Q: The target is a ClpA/ClpB-like protein from Microbacterium, and the binder is an antibody Fv.

Target sequence: MESIARFRSTMTTAGRVAATEKSPVSAEHVAFALASESAAEHPVAGRVREYGDLRGWGSGDERRGLAERIGLRRRPACEPTLQREIERAAAGGDPDVRAVLRSMHRRGELVDLSEFVSASGLDLAGWLGADDD

Starting design: VH: DVQLQESGPSLVKPSQTLSLTCSVTGDSIESLPISWIRKFPGNRLEYMGYVSLSGRTKYNPSLKSRISITRDTSKNQYYLDLNSVTTEDTATYYCANYPGTYWGQGTLVTVSA VL: DIVLTQSPATLSVTPGNSVSLSCRASQSVVDVAHWYQQKSHESPRLLIKAATTLQSGIPSRFSGSGSGTDFTLSINSVETEDFGMYFCQQSVLRPRTFGGGTKLEIK

The predicted pose of the binder on its target:
């Protein structure tokens, strides 16, 4: 399975989410997109999905329509800090969403999500450090 | 331990820009955002916004057109600029880290003609 | 914006008695509500994180409970150093918001 294709798929989903709230793509949107691709029963991914659901990011109708018409809609740009980390990862040759999110977390860009996850006794950093197993 | 201290003018005239500095000392390895919070007369607290170490800002929408929070990493300093102030901006201004473990002592800013 | 309503606005208590302070949210904040204490001429001090987690250095007479929209701070056997303002805060949705506060004062 090509890692670039997985990376693009996650970023496409994050773009759809950001578009529904008319905002630039943030690290939080990317984390939600990654969680939406994870196993339904994973506890941290479930908590990350809950974070997004509270924000309306899981709204099905607009997401389904947007997925079918991604080429017809303008995708929002990434926030500058996220864009810089994506570019740094791409310069390394094989971009990985988890690696980008780990870097964003170390930079304090996921503090609200991390607080929400930790309130239930879970560890966002642990989930971001896990391989795709 | 982390220590935060606010500094800046205590009196600002209406229509001017309120500019405050938060100086951070101690263990800066905690790469958490620095927030600005103000307390109005009558004990109402308002979260104004934060800036991360990477420079990402998130502002209270009520202040979005008037607020700027910036930082200088070489000085461990964080800045609040609030434009076009009125007497309603009279408050005690605090800087704090996330999740709110460390707060500055607060500085009272009075907006008066 | 999520509105946090604290009640009562003022609570008079004789030292040694126990009290409960209420914080109600206009919509669910799940479990991410925090409690702060602010004494006269001091900065706010975090007491309880995420509804129930007592912070280091805070006396065990303080405890928190609740989830969703209804949160309670309890002080078992109030001591004279406990008088002051108490605020709840949510950080689930932006902007983060505070309650209007409860003043705990000597009866």
């Amino acid at each position: 399975m090509e890692s670039i294709a997985r990376f693009r798929s996650t970023m496409t989903t994050a773009g759809r989410v950001a578009a529904t709230e008319k905002s630039p793509v943030s690290a939080e949107h990317v984390a939600f997109a990654l969680a939406s691709e994870s196993a339904a029963e994973h506890p941290v991914a479930g908590r990350v999905r809950e974070y997004g659901d509270l924000r309306g990011w899981g709204s099905g109708d607009e997401r389904r329509g947007l997925a079918e018409r991604i080429g017809l809609r303008r995708r929002p740009a990434c926030e500058p800090t996220l864009q810089r980390e994506i570019e740094r990862a791409a310069a390394g040759g094989d971009p990985d969403v988890r690696a980008v999110l780990r870097s964003m977390h170390r930079r304090g860009e996921l503090v609200d999500l991390s607080e929400f996850v930790s309130a239930s006794g879970l560890d966002l950093a642990g989930w971001l450090g896990a391989d795709d197993d | 331990d982390v220590q935060l201290q606010e500094s800046g003018p205590s009196l600002v005239k209406p229509s001017q820009t309120l500019s405050l500095t938060c100086s951070v000392t101690g263990d800066s390895i905690e790469s958490l955002p620095i927030s600005w919070i103000r307390k109005f007369p009558g004990n109402r607290l308002e979260y104004m916004g934060y800036v991360s170490l990477s420079g990402r800002t998130k502002y209270n929408p009520s202040l979005k057109s008037r607020i700027s929070i910036t930082r200088d990493t070489s000085k461990n300093q964080y800045y609040l600029d609030l434009n076009s102030v009125t007497t309603e901006d009279t408050a005690t201004y605090y800087c704090a880290n996330y999740p709110g473990t460390y707060w500055g002592q607060g500085t009272l800013v009075t907006v008066s003609a | 914006d999520i509105v946090l309503t604290q009640s009562p606005a003022t609570l008079s208590v004789t030292p040694g008695n126990s009290v409960s302070l209420s914080c109600r949210a206009s919509q669910s904040v799940v479990d991410v509500a925090h409690w702060y204490q602010q004494k006269s001429h001091e900065s706010p001090r975090l007491l309880i994180k995420a509804a129930t987690t007592l912070q280091s250095g805070i006396p065990s007479r303080f405890s928190g409970s609740g989830s969703g929209t209804d949160f309670t701070l309890s002080i078992n056997s109030v001591e004279t150093e406990d008088f002051g303002m108490y605020f709840c805060q949510q950080s689930v949705l932006r902007p983060r918001t505070f309650g209007g506060g409860t003043k705990l004062e000597i009866k």

How does this antibody sit on the target?

A: It lies across several helices and nearby loops. The structures and effects described here all come from computation, with no experimental measurement. Numbering is sequential along each chain, and binder residues are marked heavy or light.

Heavy S54 and R56 meet target E109, while heavy Y98 lies against target V111. Light H34 and S91 hydrogen-bond to target E115, and light R94 and R96 pair with target D112. Light V30, V32 and A50 cover a nonpolar patch made of target L54, F116 and A119, and light D31 pairs with target R47.

Q: What does light V92F do?

A: Light V92, in CDR-L3, hydrogen-bonds through its backbone to target R55. The replacement is strongly disfavored by the calculation. No reliable bound arrangement emerges, so there are no new contacts to interpret. One possibility is that the larger ring cannot fit where the backbone comes so close to the target.

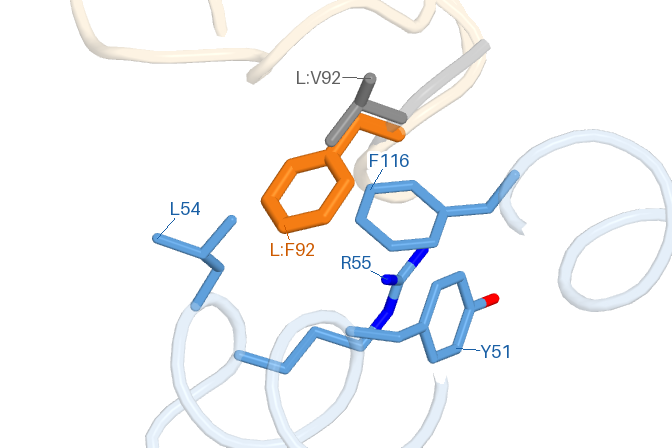
Light V92F is shown near target Y51, L54, R55 and F116, with the old side chain gray, the new one orange and target residues blue. Throughout, dashed lines are the polar contacts of just the one model drawn; only those that persist from model to model count as bonds in the text.

Q: What about heavy Y98R, in CDR-H3?

A: The tyrosine rests on target V111 and hydrogen-bonds to its backbone and to target E115. With arginine, predicted affinity falls. It still touches target V111 and adds a salt bridge to D112, but both tyrosine hydrogen bonds go, as does the one from light H34 to target E115. The new charge pair apparently does not repay those losses.

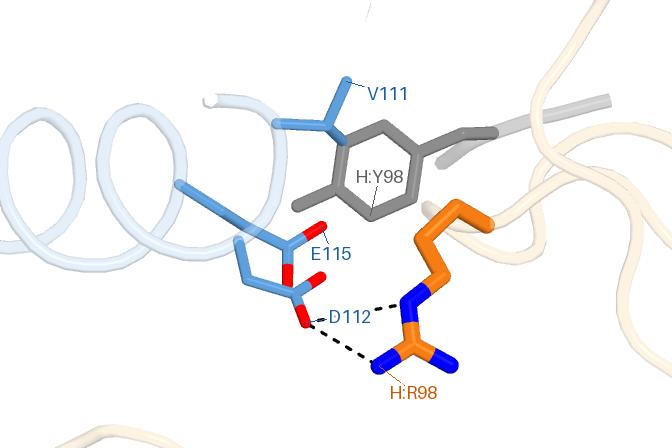
Heavy Y98R is shown with target V111, D112 and E115.

Q: How does light L93E+R94K fare?

A: In CDR-L3, light L93 leans on target R55, while light R94 forms salt bridges with target E28 and D112, close to the like charge of target R55. Predicted binding is greatly reduced. The complex cannot be placed with confidence, so contacts offer no explanation, and neither replacement can be blamed alone.

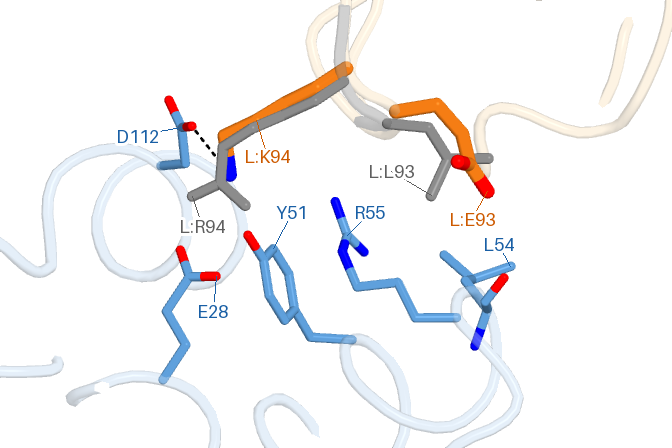
Light L93E+R94K is shown with target E28, R55 and D112.

Q: And heavy Y98H?

A: This again removes the tyrosine that engages target V111 and E115. The design outperforms the start in silico and becomes the parent sequence. Histidine stays against target V111 and hydrogen-bonds to D112, while heavy L53 comes to rest on target R107. A compact polar ring probably suits this acidic spot, and unlike arginine it leaves the light H34 bond intact.

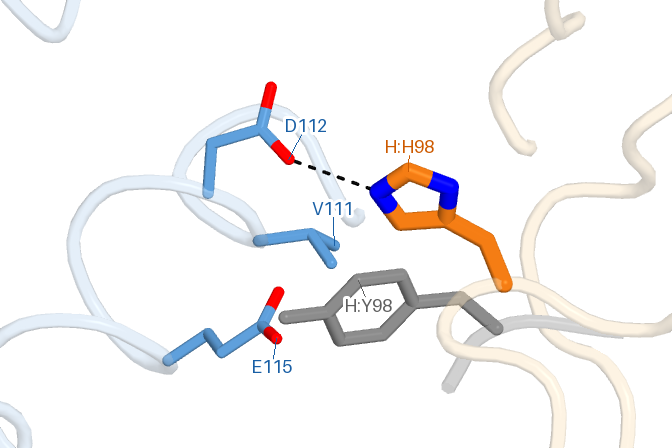
Heavy Y98H appears beside target V111, D112 and E115.

Q: What happens with heavy L53N, in CDR-H2?

A: The leucine lies against target R107. Predicted affinity rises, and the replacement joins heavy Y98H in the parent sequence. Asparagine hydrogen-bonds to the backbone of target R107, and heavy Y50 settles onto target V111 and D112, although heavy R56 loses its packing against target E79. A polar group likely matches this stretch of backbone better than a hydrocarbon does.

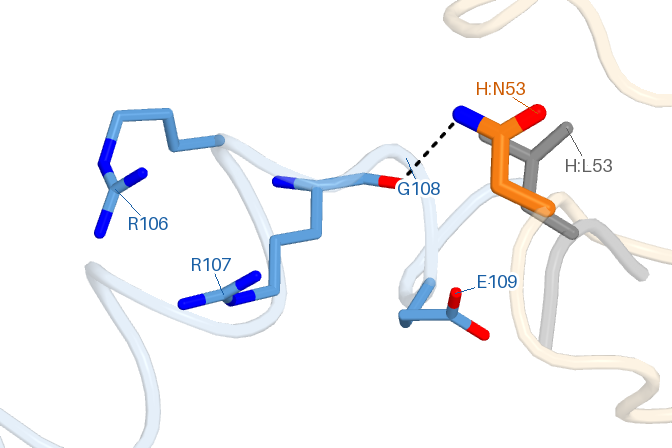
Heavy L53N is shown along target R106, R107, G108 and E109.

Q: What of light S91N+R96I?

A: Both sit in CDR-L3. Light S91 hydrogen-bonds to target E115, and light R96 now forms salt bridges with target D112 and E115. This design underperforms by a wide margin in silico. Asparagine bonds to both acids, but isoleucine makes no lasting contact, and heavy Y50 loses its hold despite gains elsewhere in that chain. Removing a positive charge beside two acids is a plausible cause, though the replacements are not separated.

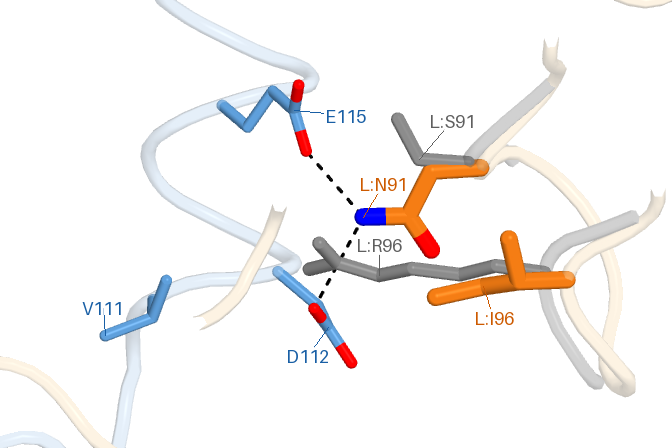
Light S91N+R96I is shown with target V111, D112 and E115.

Q: How does heavy Y50L compare?

A: Heavy Y50, in CDR-H2, covers target V111 and D112 and hydrogen-bonds to the latter. Predicted affinity falls sharply. Leucine has no consistent contact with the target, presumably because it lacks both the reach of the ring and its hydroxyl.

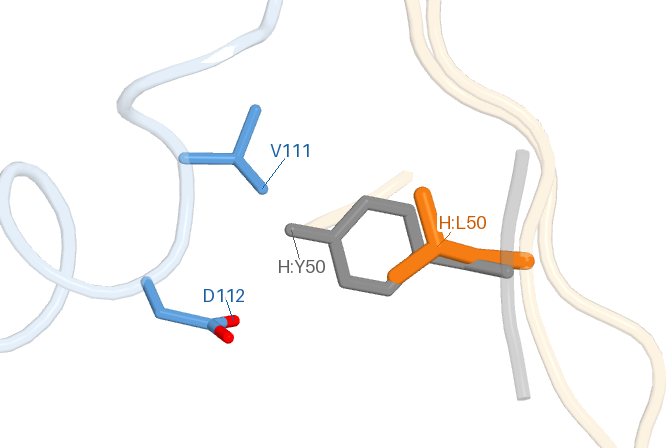
Heavy Y50L appears beside target V111 and D112.

Q: What does heavy S54P do in the same loop?

A: The serine hydrogen-bonds to target T81 and E109, and its backbone also bonds to E109. Predicted binding is essentially unchanged, so the parent sequence stays. Proline cannot donate those bonds and instead rests on target R107 and G108. Light V92 gains contact with target F116, while heavy H98 leaves target V111 and light H34 and S91 release target E115. The new packing may offset the losses.

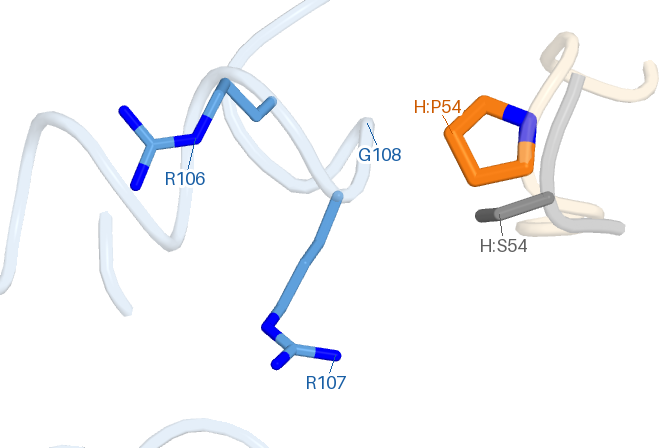
Heavy S54P is shown near target R106, R107 and G108, with the old binder overlaid on the new pose.

Q: And heavy Y50R?

A: The tyrosine supplies packing on target V111 and D112, plus its hydrogen bond to D112. The calculation disfavors the replacement. Arginine forms a salt bridge with target D112 but gives up the packing, and light V32 loses touch with target A119. Engaging the acid may explain why it costs less than leucine, while only tyrosine provides both kinds of contact.

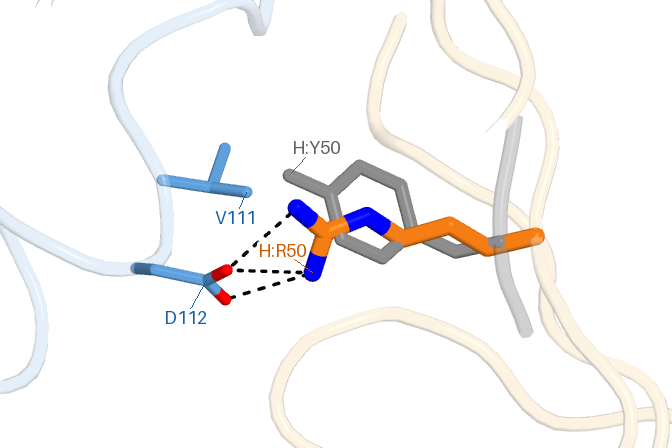
Heavy Y50R is shown with target V111 and D112.

Q: What follows from heavy H98S?

A: In the current parent sequence, the histidine lies against target V111 and E115 and hydrogen-bonds to E115. Predicted binding is reduced. Serine keeps that bond without the packing. Light V92 gains contact with target F116 but loses its bond to R55, and light H34 and S91 lose theirs to target E115. The ring seems to fill space that helps seat its neighbors.

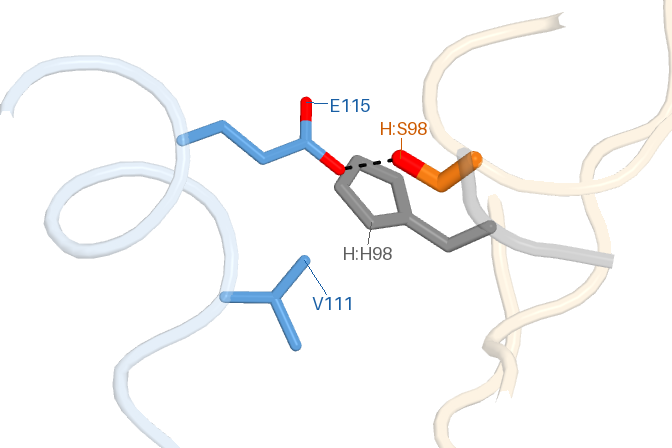
Heavy H98S appears beside target V111 and E115.

Q: How about light S91R?

A: The serine hydrogen-bonds to target E115. Predicted affinity holds about level, and the replacement is not carried forward. Arginine lies along target E115 and forms a salt bridge with it, and light V92 reaches target F116, but light H34 loses its bond to target E115. This looks like an even trade of partners around one acid.

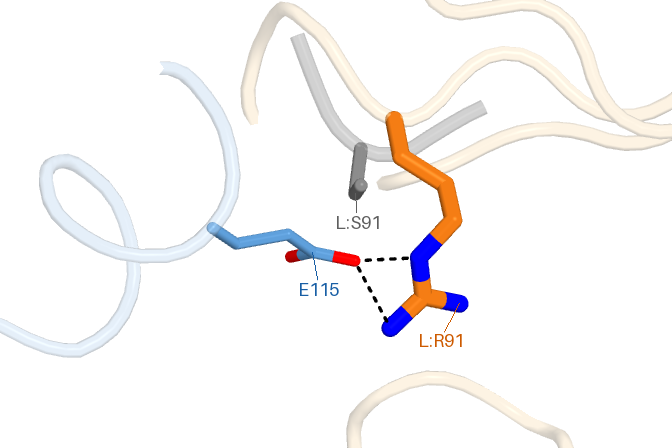
Light S91R is shown with target E115.

Q: What does heavy S54E give?

A: The serine's partners are target T81 and E109. In silico, the design performs much like the parent sequence, which is retained. Glutamate forms a salt bridge with target R107, rests against R107 and E109, and bonds through its backbone to target R84 and E109. The cost of placing one acid beside another may cancel these gains.

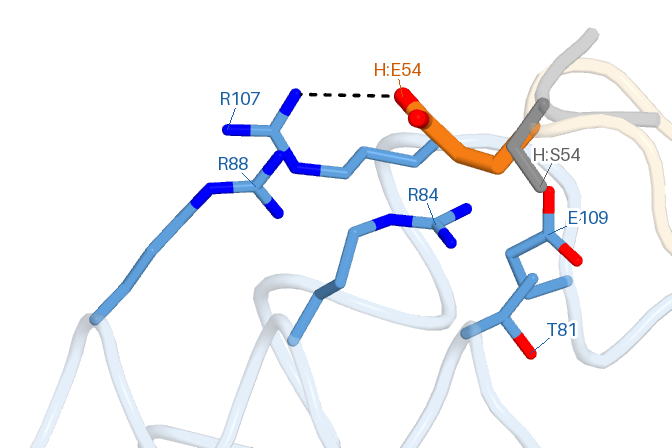
Heavy S54E is shown among target T81, R84, R107 and E109.

Q: What about heavy S52W + light V32A?

A: Heavy S52, in CDR-H2, hydrogen-bonds to target E109, and light V32, in CDR-L1, covers target F116 and A119. The pair is heavily disfavored by the calculation. Tryptophan lies on target G108 and V111 and bonds to the G108 backbone, while alanine only grazes target F116. Light V92 gains target L54, but heavy Y50 leaves target V111, and light H34 and S91 release target E115. Added bulk at one site, lost nonpolar cover at the other, or both could be responsible.

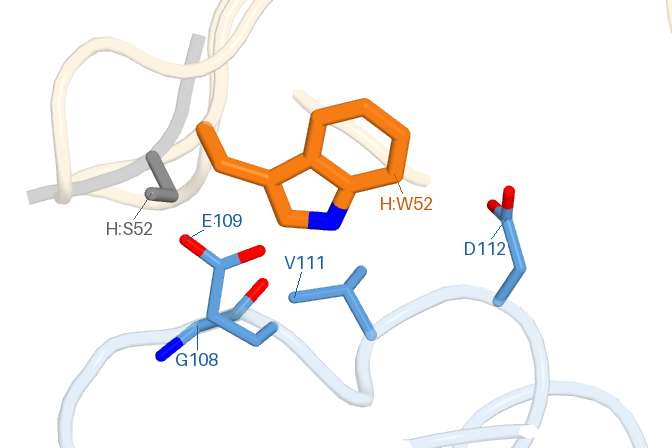
Heavy S52W is shown with target G108, E109, V111 and D112.

Q: And light L93S?

A: The leucine leans on target R55. This design underperforms in silico. Serine finds no stable partner, although light V92 gains contact with target F116 and light R94 bonds to target Y51. The leucine probably helps by covering the hydrocarbon stretch of the target arginine.

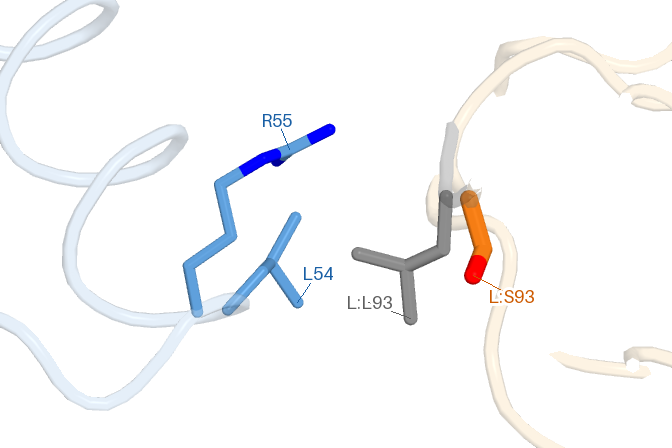
Light L93S appears beside target L54 and R55.

Q: How does heavy S54G+T101S fare?

A: Heavy S54 bonds to target T81 and E109, whereas heavy T101, in CDR-H3, has no persistent target contact. Predicted binding is improved, and both replacements enter the parent sequence. Glycine keeps only the backbone bond to target E109, and heavy S101 also lacks a steady partner. The contacts do not explain the gain. Glycine may let the loop relax, but neither replacement can be credited alone.

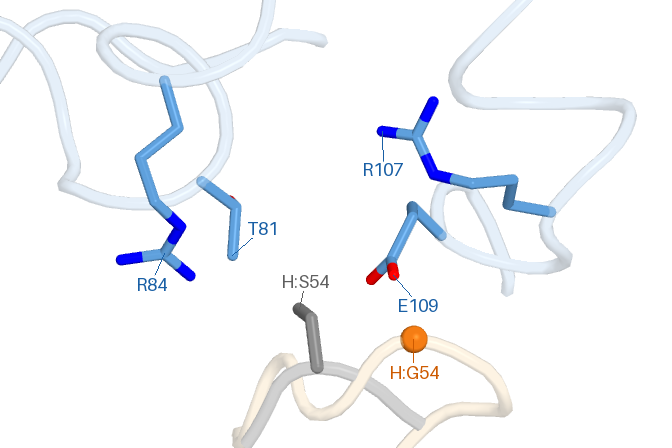
Heavy S54G is shown with target T81, R84, R107 and E109.

Q: What does light R96K do?

A: The arginine pairs with target D112 and E115. The calculation shows no clear preference, so the parent sequence keeps it. Lysine makes the same salt bridges, suggesting that positive charge matters more here than the shape of the group carrying it.

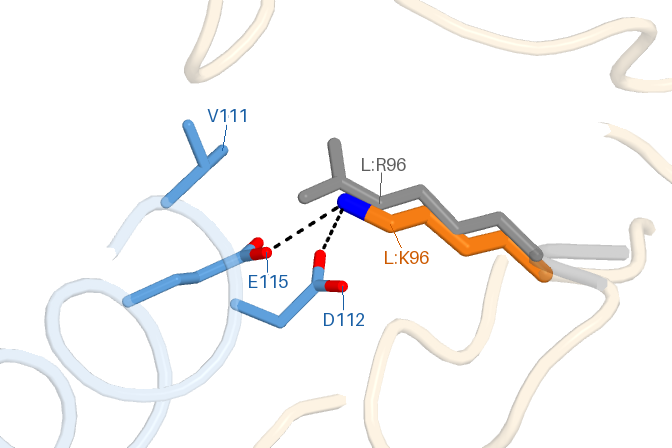
Light R96K is shown with target V111, D112 and E115.

Q: Which design is best overall?

A: The one carrying heavy L53N+S54G+Y98H+T101S, with the light chain unaltered. It far outperforms the start in silico, and its interface is predicted with confidence.

Final design: VH: DVQLQESGPSLVKPSQTLSLTCSVTGDSIESLPISWIRKFPGNRLEYMGYVSNGGRTKYNPSLKSRISITRDTSKNQYYLDLNSVTTEDTATYYCANHPGSYWGQGTLVTVSA VL: DIVLTQSPATLSVTPGNSVSLSCRASQSVVDVAHWYQQKSHESPRLLIKAATTLQSGIPSRFSGSGSGTDFTLSINSVETEDFGMYFCQQSVLRPRTFGGGTKLEIK

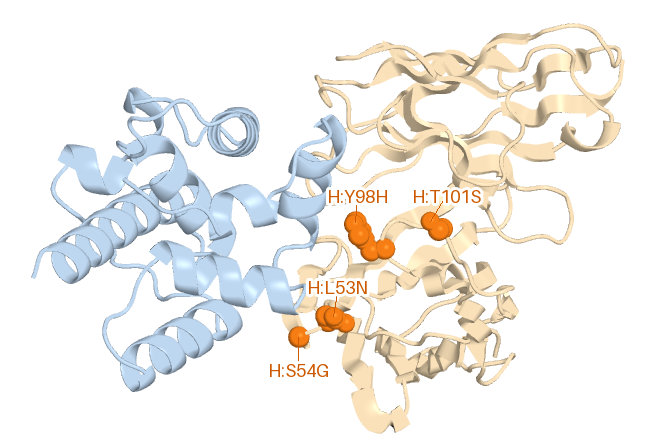
The whole final complex is shown with the target pale blue, the binder pale orange and the side chains that differ from the start as orange spheres.

Q: So what does this target want from a binder?

A: The predictions favor positive charge and hydrogen-bond donors around target D112 and E115: arginine or lysine at light 96, supported by light H34 and S91. Beside target V111 they favor polar rings, tyrosine at heavy 50 and histidine at heavy 98. Along the target loop around E109, the preferred combination is small or polar, with heavy S52, N53 and G54, although heavy 54 tolerates varied side chains and the heavy N53 bond does not persist in the final model.

Nonpolar cover comes from light V30, V32 and A50 over target L54, F116 and A119, and from light L93 against target R55. Further modelled salt bridges join heavy R56 to target E28 and E79, heavy K58 to target E79, and light D31 to target R47, though no replacement tests them.

The predictions argue against phenylalanine at light 92, serine at light 93, and giving up either heavy-chain ring. With less certainty, because those replacements come in pairs, they also discourage removing the charge at light 96, enlarging heavy 52 or shrinking light 32. An added salt bridge is not enough to raise predicted affinity in these designs, especially where it displaces existing packing or hydrogen bonds.